Minibinder recognition of the thioesterase THEM4

The target is acyl-coenzyme A thioesterase THEM4 from Actinomycetota, possibly a single domain of it: MSAELAAAVRRLALALHSHETDNVDEAIAIAGLDDLTAALQNGQRRLRWYERDPDPSRRPRGRELTAWSGALNAAAPPMTLGEGKLDDGRPTIDGRVCLDRLREGPPGFVHGGVVAGLFDEVMGAAQRLTKQPGAMTGRLTLRYRRPTPLDTDLLFRAWIEDDRSRRVLVRAACYIDAVEHGSPTAEAEAMFVRGAR

The starting binder has 83 residues: MSDEEIERKARELVERAVAYLRRRGKTDPRNIARLAYSIAVDEFVPDRGMEEFYRDYLEKLEAVAGGDLEALVRAVAEIIRSS

This is the structural model for those sequences.
């Protein structure tokens, strides 16, 4: 149910983005949104994955709140993460997403910064394909080959290229789902750095 | 490739984009044009640069803004012919 509430907020955001408000009493709308915000803030705060609570029935929230794939994050598209394989059998993390004009950059196409954020999310998730996950992004390099279209299903696929004691090199590519055997619209390389642990 | 063969390939590609989007409830004419154009460039002129892609797309989007699928087929055919 809270994922459906987050989705409703996303639909409102898109409608507001896409339509003039002349037919809406904005003062009433703002007051209603303020009342909902206050009601939520008066409720029990969600625990983050790193927080402790003495009540054992309290469940921390992790992936549900992440920036790009969190189903409970109304600011996320969201991208849905899953597992896959390359043709050569190497495991991948696959992110699937459809973006609307809230994320438009060039006319009709996804903003390059949004593409970068989605790569960072899926490539960060790909670290769980290693035995030492939890490294932090040190460098993210993108090559934009073609515009990435809005309003169609996209696949962000990430895999481990090289895994050393202090560094993990991750590669990824973005595909238009409708194009079988297609080339990527964008490619990424990320270097993740492990601390002295 | 003959003009007739080019038009046939263009129509098949557009119909593929329409069928894909219809199954997903996303048949706004701009979506159809965007997807069909993206597929055509990927399949026939994958080395087209970003600036040329945007310029060509914007010109062709105006031609199909009203949902004229025959205009879209002609635009896709032009891409195939240029390959």
């Amino acid at each position: 149910m809270s994922a459906e509430l987050a989705a409703a907020v996303r639909r409102l955001a898109l409608a507001l983005h896409s339509h003039e408000t002349d037919n809406v009493d904005e003062a009433i709308a703002i007051a209603g949104l303020d009342d909902l915000t206050a009601a939520l803030q008066n409720g029990q705060r969600r625990l983050r994955w790193y927080e402790r609570d003495p009540d054992p029935s309290r469940r921390p929230r992790g992936r549900e709140l992440t920036a790009w794939s969190g189903a409970l994050n109304a600011a996320a598209p969201p991208m849905t993460l899953g597992e896959g394989k390359l043709d050569d059998g190497r495991p991948t993390i696959d992110g699937r997403v459809c973006l609307d004009r809230l994320r438009e950059g060039p006319p009709g196409f996804v903003h390059g910064g949004v593409v970068a954020g989605l790569f960072d999310e899926v490539m960060g998730a790909a670290q769980r394909l290693t035995k030492q996950p939890g490294a932090m992004t040190g460098r993210l390099t993108l090559r934009y080959r073609r515009p990435t279209p809005l309003d169609t299903d996209l696949l962000f696929r990430a895999w481990i290229e090289d895994d050393r004691s202090r560094r993990v090199l991750v590669r990824a590519a973005c595909y238009i789902d409708a194009v079988e055997h297609g080339s990527p619209t964008a490619e990424a390389e990320a270097m993740f750095v492990r601390g002295a642990r | 490739m003959s003009d007739e063969e080019i038009e046939r390939k263009a129509r098949e590609l557009v119909e593929r984009a329409v069928a894909y989007l219809r199954r997903r409830g996303k048949t706004d004419p701009r979506n159809i044009a965007r997807l069909a154009y993206s597929i055509a460039v990927d399949e026939f002129v994958p080395d087209r640069g970003m600036e040329e892609f945007y310029r060509d797309y914007l010109e062709k989007l105006e031609a199909v803004a009203g949902g004229d699928l025959e205009a879209l087929v002609r635009a896709v055919a032009e891409i195939i012919r240029s390959s």

The site consists mostly of loops. Target F109, P147 and P149 offer nonpolar surface beside R145 and R146, D151 and D153 form an acidic patch, and the stretch from I176 to S183 mixes greasy and polar groups. The binder meets the acidic patch with R24 of helix 1 and R34 of helix 2, while the aromatic residues of helix 3 gather around target F109 and P147.

No laboratory measurement lies behind what follows; the structures and binding outcomes are all computed. Each round mutates the parent, meaning the best design so far, and every mutation is in the binder.

Round 1. K26Y, D42A and Y54F are made together. In the parent, the loop residue K26 rests against target C98, and Y54 of helix 3 lies on target P106, F109 and P147. D42 of helix 2 forms a salt bridge with target R146, touches V179 and hydrogen-bonds to S183. Given these mutations, the variant is expected to fall short of the parent in binding. It cannot be placed reliably on the target, so its contacts are unknown, and no single mutation can be blamed.

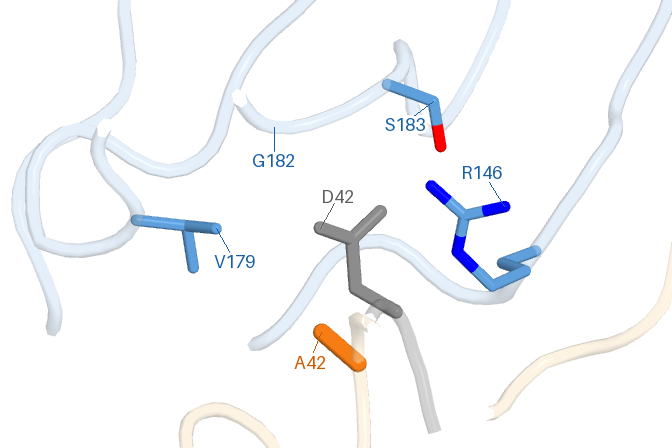
D42A near target R146, V179 and S183, with the variant laid onto the parent's pose and the old side chain in gray, the new in orange and the target in blue. These views use one predicted model apiece and draw its polar contacts as dashes; the text goes by what most predictions agree on, which may be fewer bonds.

Round 2. R16V shortens an arginine of helix 1 that has no lasting contact with the target. As modelled, the mutation seems to hurt binding. The position of the variant becomes uncertain, and the contacts do not explain why.

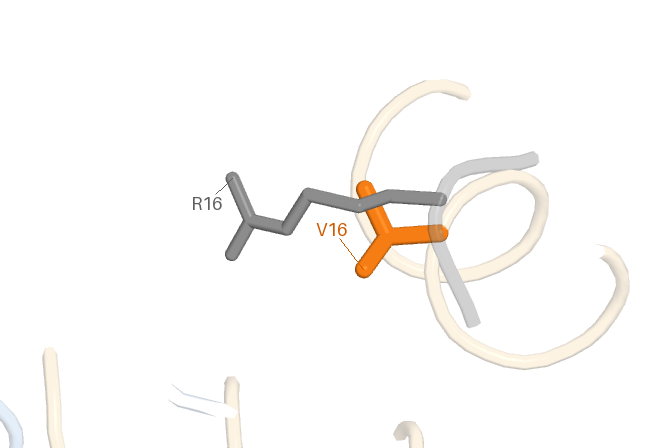
R16V, with no target residue near enough to be drawn.

Round 3. K26Y is paired with R34M. While K26 touches target C98, binder R34 lies along target G108, F109, P149 and L150, hydrogen-bonds to the backbone of G108 and L150, and pairs with D151. In silico, affinity declines relative to the parent, and no dependable complex emerges. Methionine keeps a long chain but cannot replace arginine's polar bonds, a plausible cost that is inseparable here from that of K26Y.

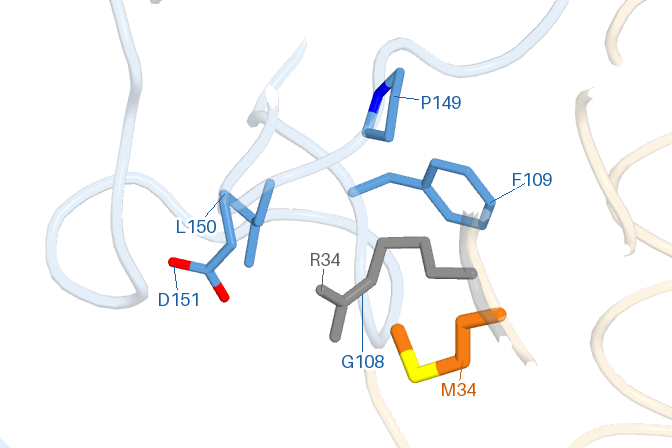
R34M beside target G108, F109, P149, L150 and D151.

Round 4. R24I, I39T and P46L alter helix 1, helix 2 and the following loop. Binder R24 forms a salt bridge with target D153, I39 leans on target V179, and the backbone of P46 hydrogen-bonds to target R146. The variant is expected to bind less well than the parent. Its placement is unresolved, but a lost charge pair, a more polar neighbour for V179 or a looser loop could each contribute.

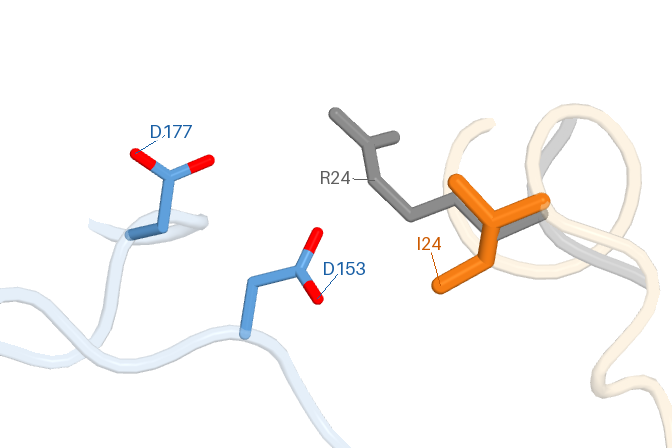
R24I near target D153 and D177, with the variant laid onto the parent's pose.

Round 5. R34K, S38A and V45M are combined. Binder R34 bonds to target G108, L150 and D151, S38 of helix 2 grazes target F109, P149 and I176, and the loop residue V45 has no regular partner. The set is predicted to hurt binding and yields no trustworthy arrangement. Lysine preserves the charge of R34 but not its flat, branched hydrogen-bonding group, which may be part of the reason.

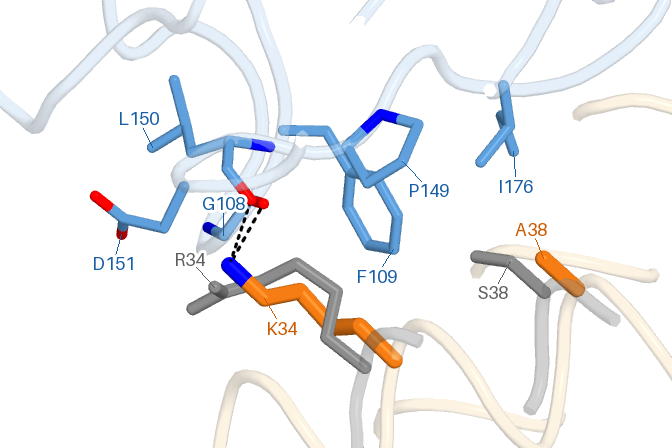
R34K and S38A among target G108, F109, P149, L150, D151 and I176.

Round 6. N31K replaces a helix 2 residue that touches target D151, and P46D replaces the proline whose backbone bonds to target R146. Computed affinity declines relative to the parent. Each new charge would seem to complement its neighbour on the target, yet the variant finds no well-defined position. Opposite charges on paper are evidently not enough.

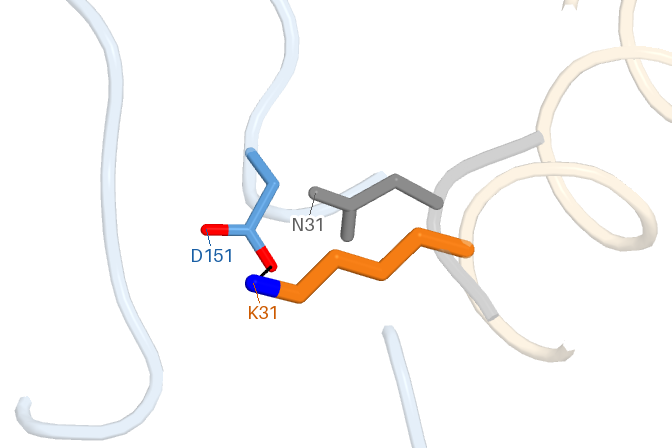
N31K next to target D151.

Round 7. Y20E, V45A and E59R are introduced. Y20 of helix 1 hydrogen-bonds to target D177 and covers A178, whereas binder V45 and E59, the latter in helix 3, make no consistent contact. Given this combination, the variant is expected to trail the parent in binding. Its docking is too uncertain to reveal new contacts or a cause.

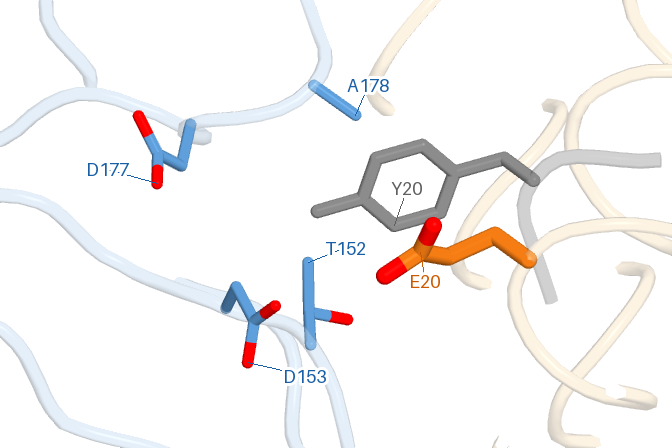
Y20E near target T152, D153, D177 and A178.

Round 8. Y20R and P46F replace the tyrosine at target D177 and A178 and the proline at target R146. In the prediction, the pair seems to hurt binding, and the complex is again poorly defined. Every variant lacking P46 has fared badly, perhaps because proline holds the loop backbone in shape, although it is never changed alone.

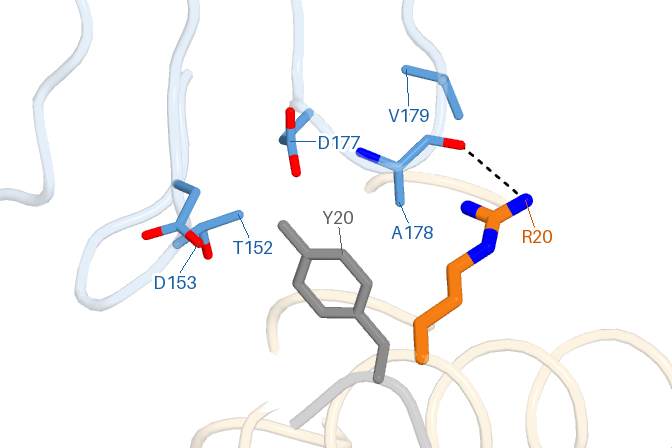
Y20R near target T152, D153, D177, A178 and V179.

Round 9. K26L changes the lysine beside target C98, and Y57I changes a helix 3 tyrosine lying against target F109. In silico, affinity drops below the parent's, with no reliable placement. The loss of a ring against F109 or of a positive charge near the acidic patch could be responsible.

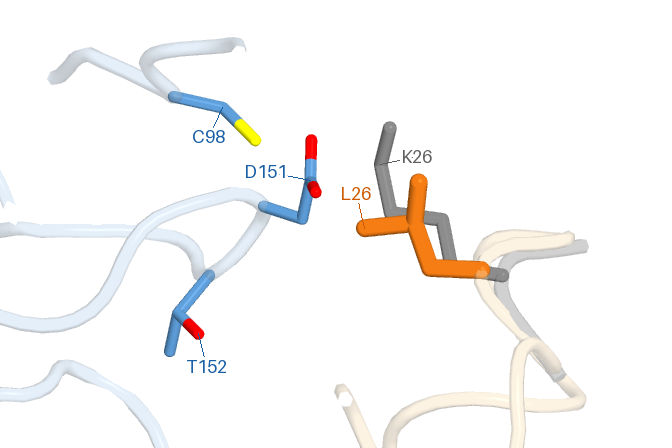
K26L near target C98, D151 and T152.

Round 10. D42A is made alone, removing the carboxylate that pairs with target R146 and hydrogen-bonds to S183. The variant is expected to surpass the parent in binding by a wide margin, and it becomes the new parent. A42 keeps only the contact with target V179. Elsewhere, binder R16 gains a salt bridge with target E180 and I39 reaches A178, while K26 leaves C98 and R34 no longer lies against L150. The aspartate's bonds may not have repaid the cost of stripping water from its charge, and a small side chain may let helix 2 seat better. The loss in round 1 therefore points to K26Y, Y54F or their combination with D42A.

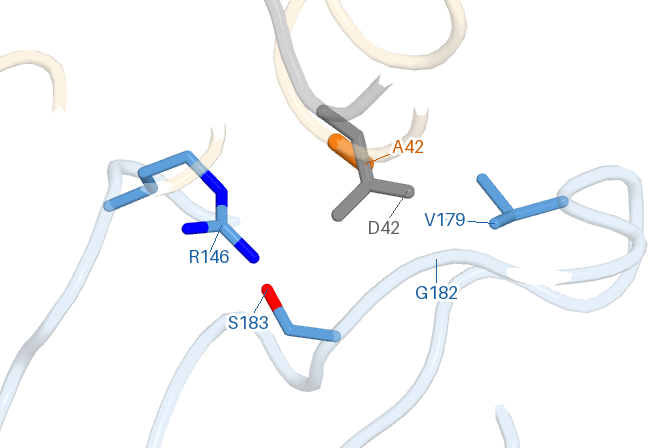
D42A beside target R146, V179, G182 and S183.

Round 11. R16V, Y20E and E43Q are applied together. Binder R16 now pairs with target E180, and Y20 hydrogen-bonds to target D153 and D177 while covering A178. E43 of helix 2 touches target V179 and bonds to the backbone of E180. As modelled, the set seems to help binding, and all three are carried forward. V16 only brushes target A178 and V179. E20 stays against A178 and hydrogen-bonds to target T152 and the backbone of D153, despite the nearby like charge of that aspartate. Q43 keeps its predecessor's contacts without placing a negative charge near target E180, a possible benefit. Binder R23 gains a salt bridge with target D153 and R24 settles against C98 and D151, while R34 gives up P149 and its salt bridge with D151, and L35 leaves A178. Credit cannot be divided, but R16V and Y20E both appeared in losing variants earlier, so their effects may depend on context.

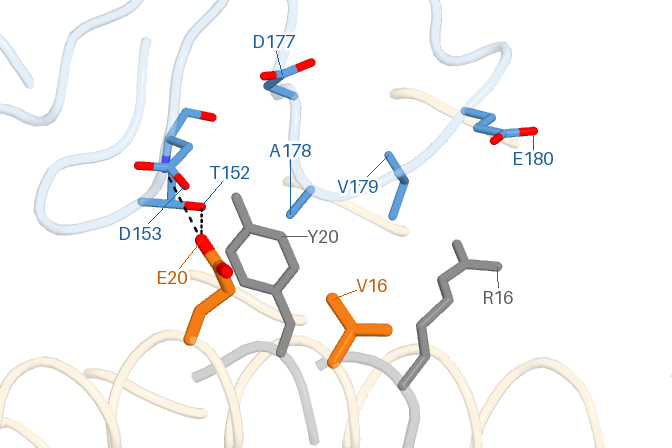
Y20E and R16V near target T152, D153, D177, A178, V179 and E180.

Round 12. V45A and R48L modify the loop between helices 2 and 3. Binder V45 skims target R146, and R48 skims both R145 and R146. In silico, affinity improves over the parent, and both mutations are kept. A45 remains peripheral, while the backbone of L48 now hydrogen-bonds to target R146. Removing a positive charge beside the target's arginines may let the loop approach, although neither mutation is tested alone.

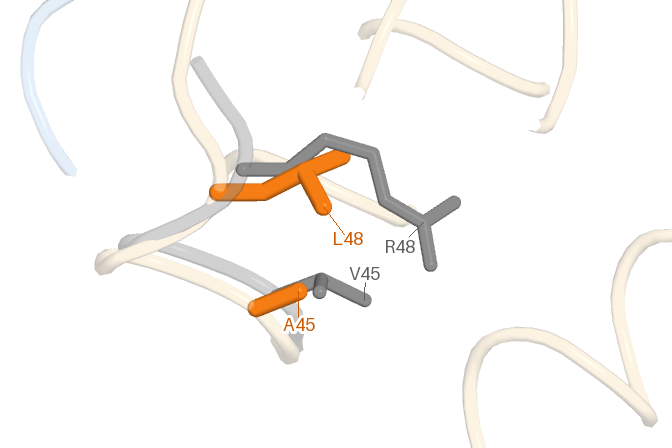
R48L and V45A, with no target residue near enough to be drawn.

Round 13. R34K is made alone, at an arginine that now lies against target G108 and F109. Given this mutation, the variant is expected to fall short of the parent in binding. K34 retains F109 but loses G108, and binder E20 loses its hydrogen bonds to target T152 and D153. Since the charge is unchanged, arginine's reach and shape probably matter, in keeping with rounds 3 and 5.

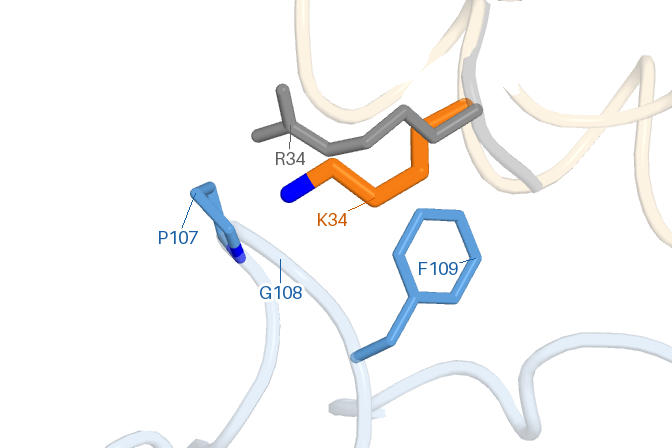
R34K beside target P107, G108 and F109.

Round 14. L35E, L48V and L58Q replace three leucines. L35 of helix 2 sits against target P149 and T152, the backbone of L48 bonds to target R146, and L58 of helix 3 touches target F109. The set is predicted to hurt binding severely. V48 keeps the backbone bond, but E35 makes only glancing contact with target D151 and T152, and Q58 leaves F109. Binder E20 loses its hold on target T152, D153 and A178, and new contacts from R24 and R34 do not compensate. The likely costs are lost nonpolar packing and a carboxylate brought near D151.

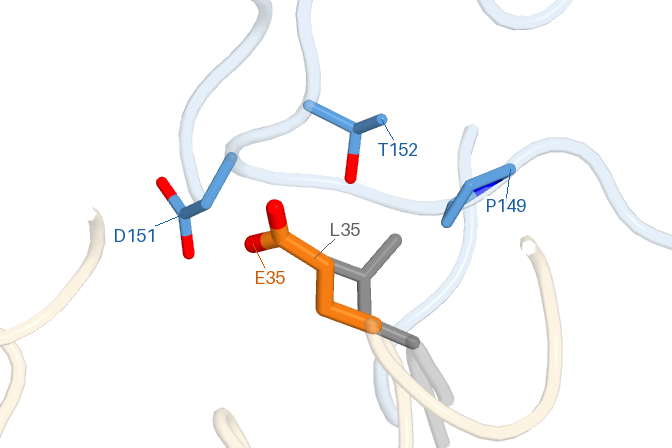
L35E near target P149, D151 and T152.

Round 15. S38K, V41K and L58F enlarge residues that contact target P149, R146 and F109, respectively. Computed affinity declines steeply relative to the parent, and no credible complex is obtained. The lysines on helix 2 may crowd a close-fitting surface, with K41 also repelled by R146, but the share of L58F is unknown.

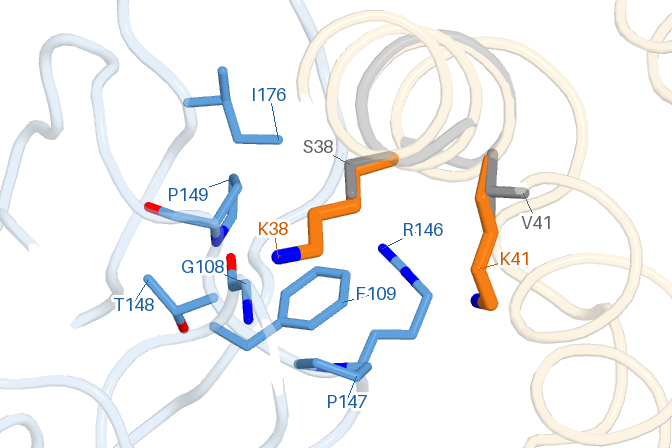
S38K and V41K near target F109, R146, P147, P149 and I176, with the variant laid onto the parent's pose.

Round 16. M50R changes a helix 3 methionine that nestles against target Y144, R145, R146 and P147 and shares a backbone hydrogen bond with R145. The variant is expected to bind less well than the parent. R50 preserves the backbone bond and most of the packing, but its side chain no longer lies against R145. A neutral chain probably suits this arginine-lined surface better than another positive charge.

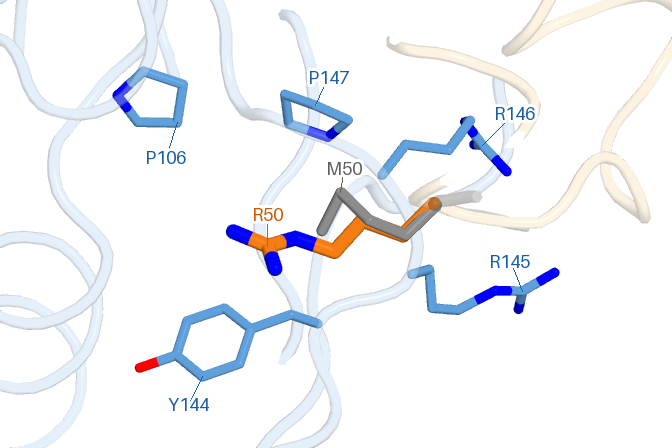
M50R among target P106, Y144, R145, R146 and P147.

Round 17. V16E, K26Y and R34V are combined. Binder V16 lightly contacts target A178 and V179, K26 now rests on target D151, and R34 covers target G108 and F109. As modelled, the set seems to hurt binding badly, leaving the variant without a settled position. Valine probably lacks the reach of R34, while an added acid near target E180 and a lost lysine beside D151 may also count.

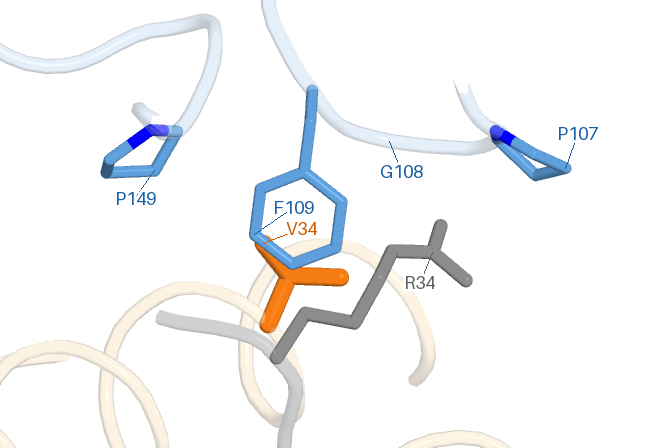
R34V near target P107, G108, F109 and P149.

The best design is that of round 12, carrying R16V, Y20E, D42A, E43Q, V45A and R48L. Its interface is modelled with confidence, and its predicted binding is far better than that of the starting design.

Its sequence is: MSDEEIERKARELVEVAVAELRRRGKTDPRNIARLAYSIAVAQFAPDLGMEEFYRDYLEKLEAVAGGDLEALVRAVAEIIRSS

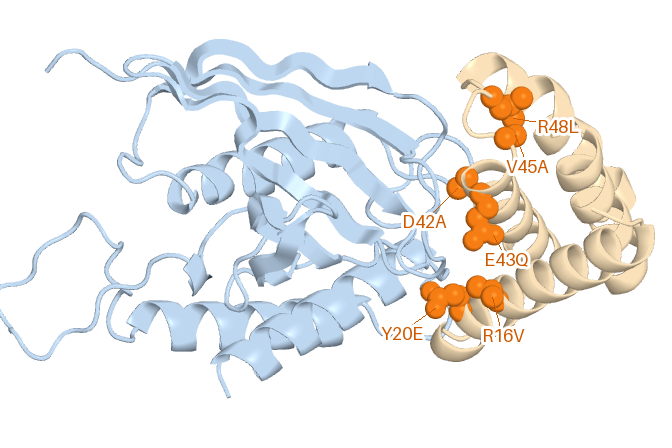
The final complex, with the target in pale blue, the binder in pale orange and the side chains that differ from the start as orange spheres.

The predictions favor a binder that meets the target's nonpolar surface with nonpolar side chains: L35 at target P149, I39 at I176 and V179, and M50, F53, Y54 and L58 across P147 and F109. At the acidic patch they favor R23 and R24 paired with target D153 and K26 beside D151, with E20 bonding to T152 and the D153 backbone. Much of this support comes from the modelled contacts and from grouped mutations.

The clearest predicted preferences, each isolated by a single mutation, are for small, neutral alanine over aspartate at binder position 42, arginine over lysine at 34, and methionine over arginine at 50. Target R145 and R146 appear best engaged through the binder's backbone at P46, L48 and M50, with neutral side chains around them. The predictions discourage positive charge beside those arginines and, less certainly, long side chains at binder positions 38 and 41, polar replacements for L35 and L58, and the loss of K26 or P46.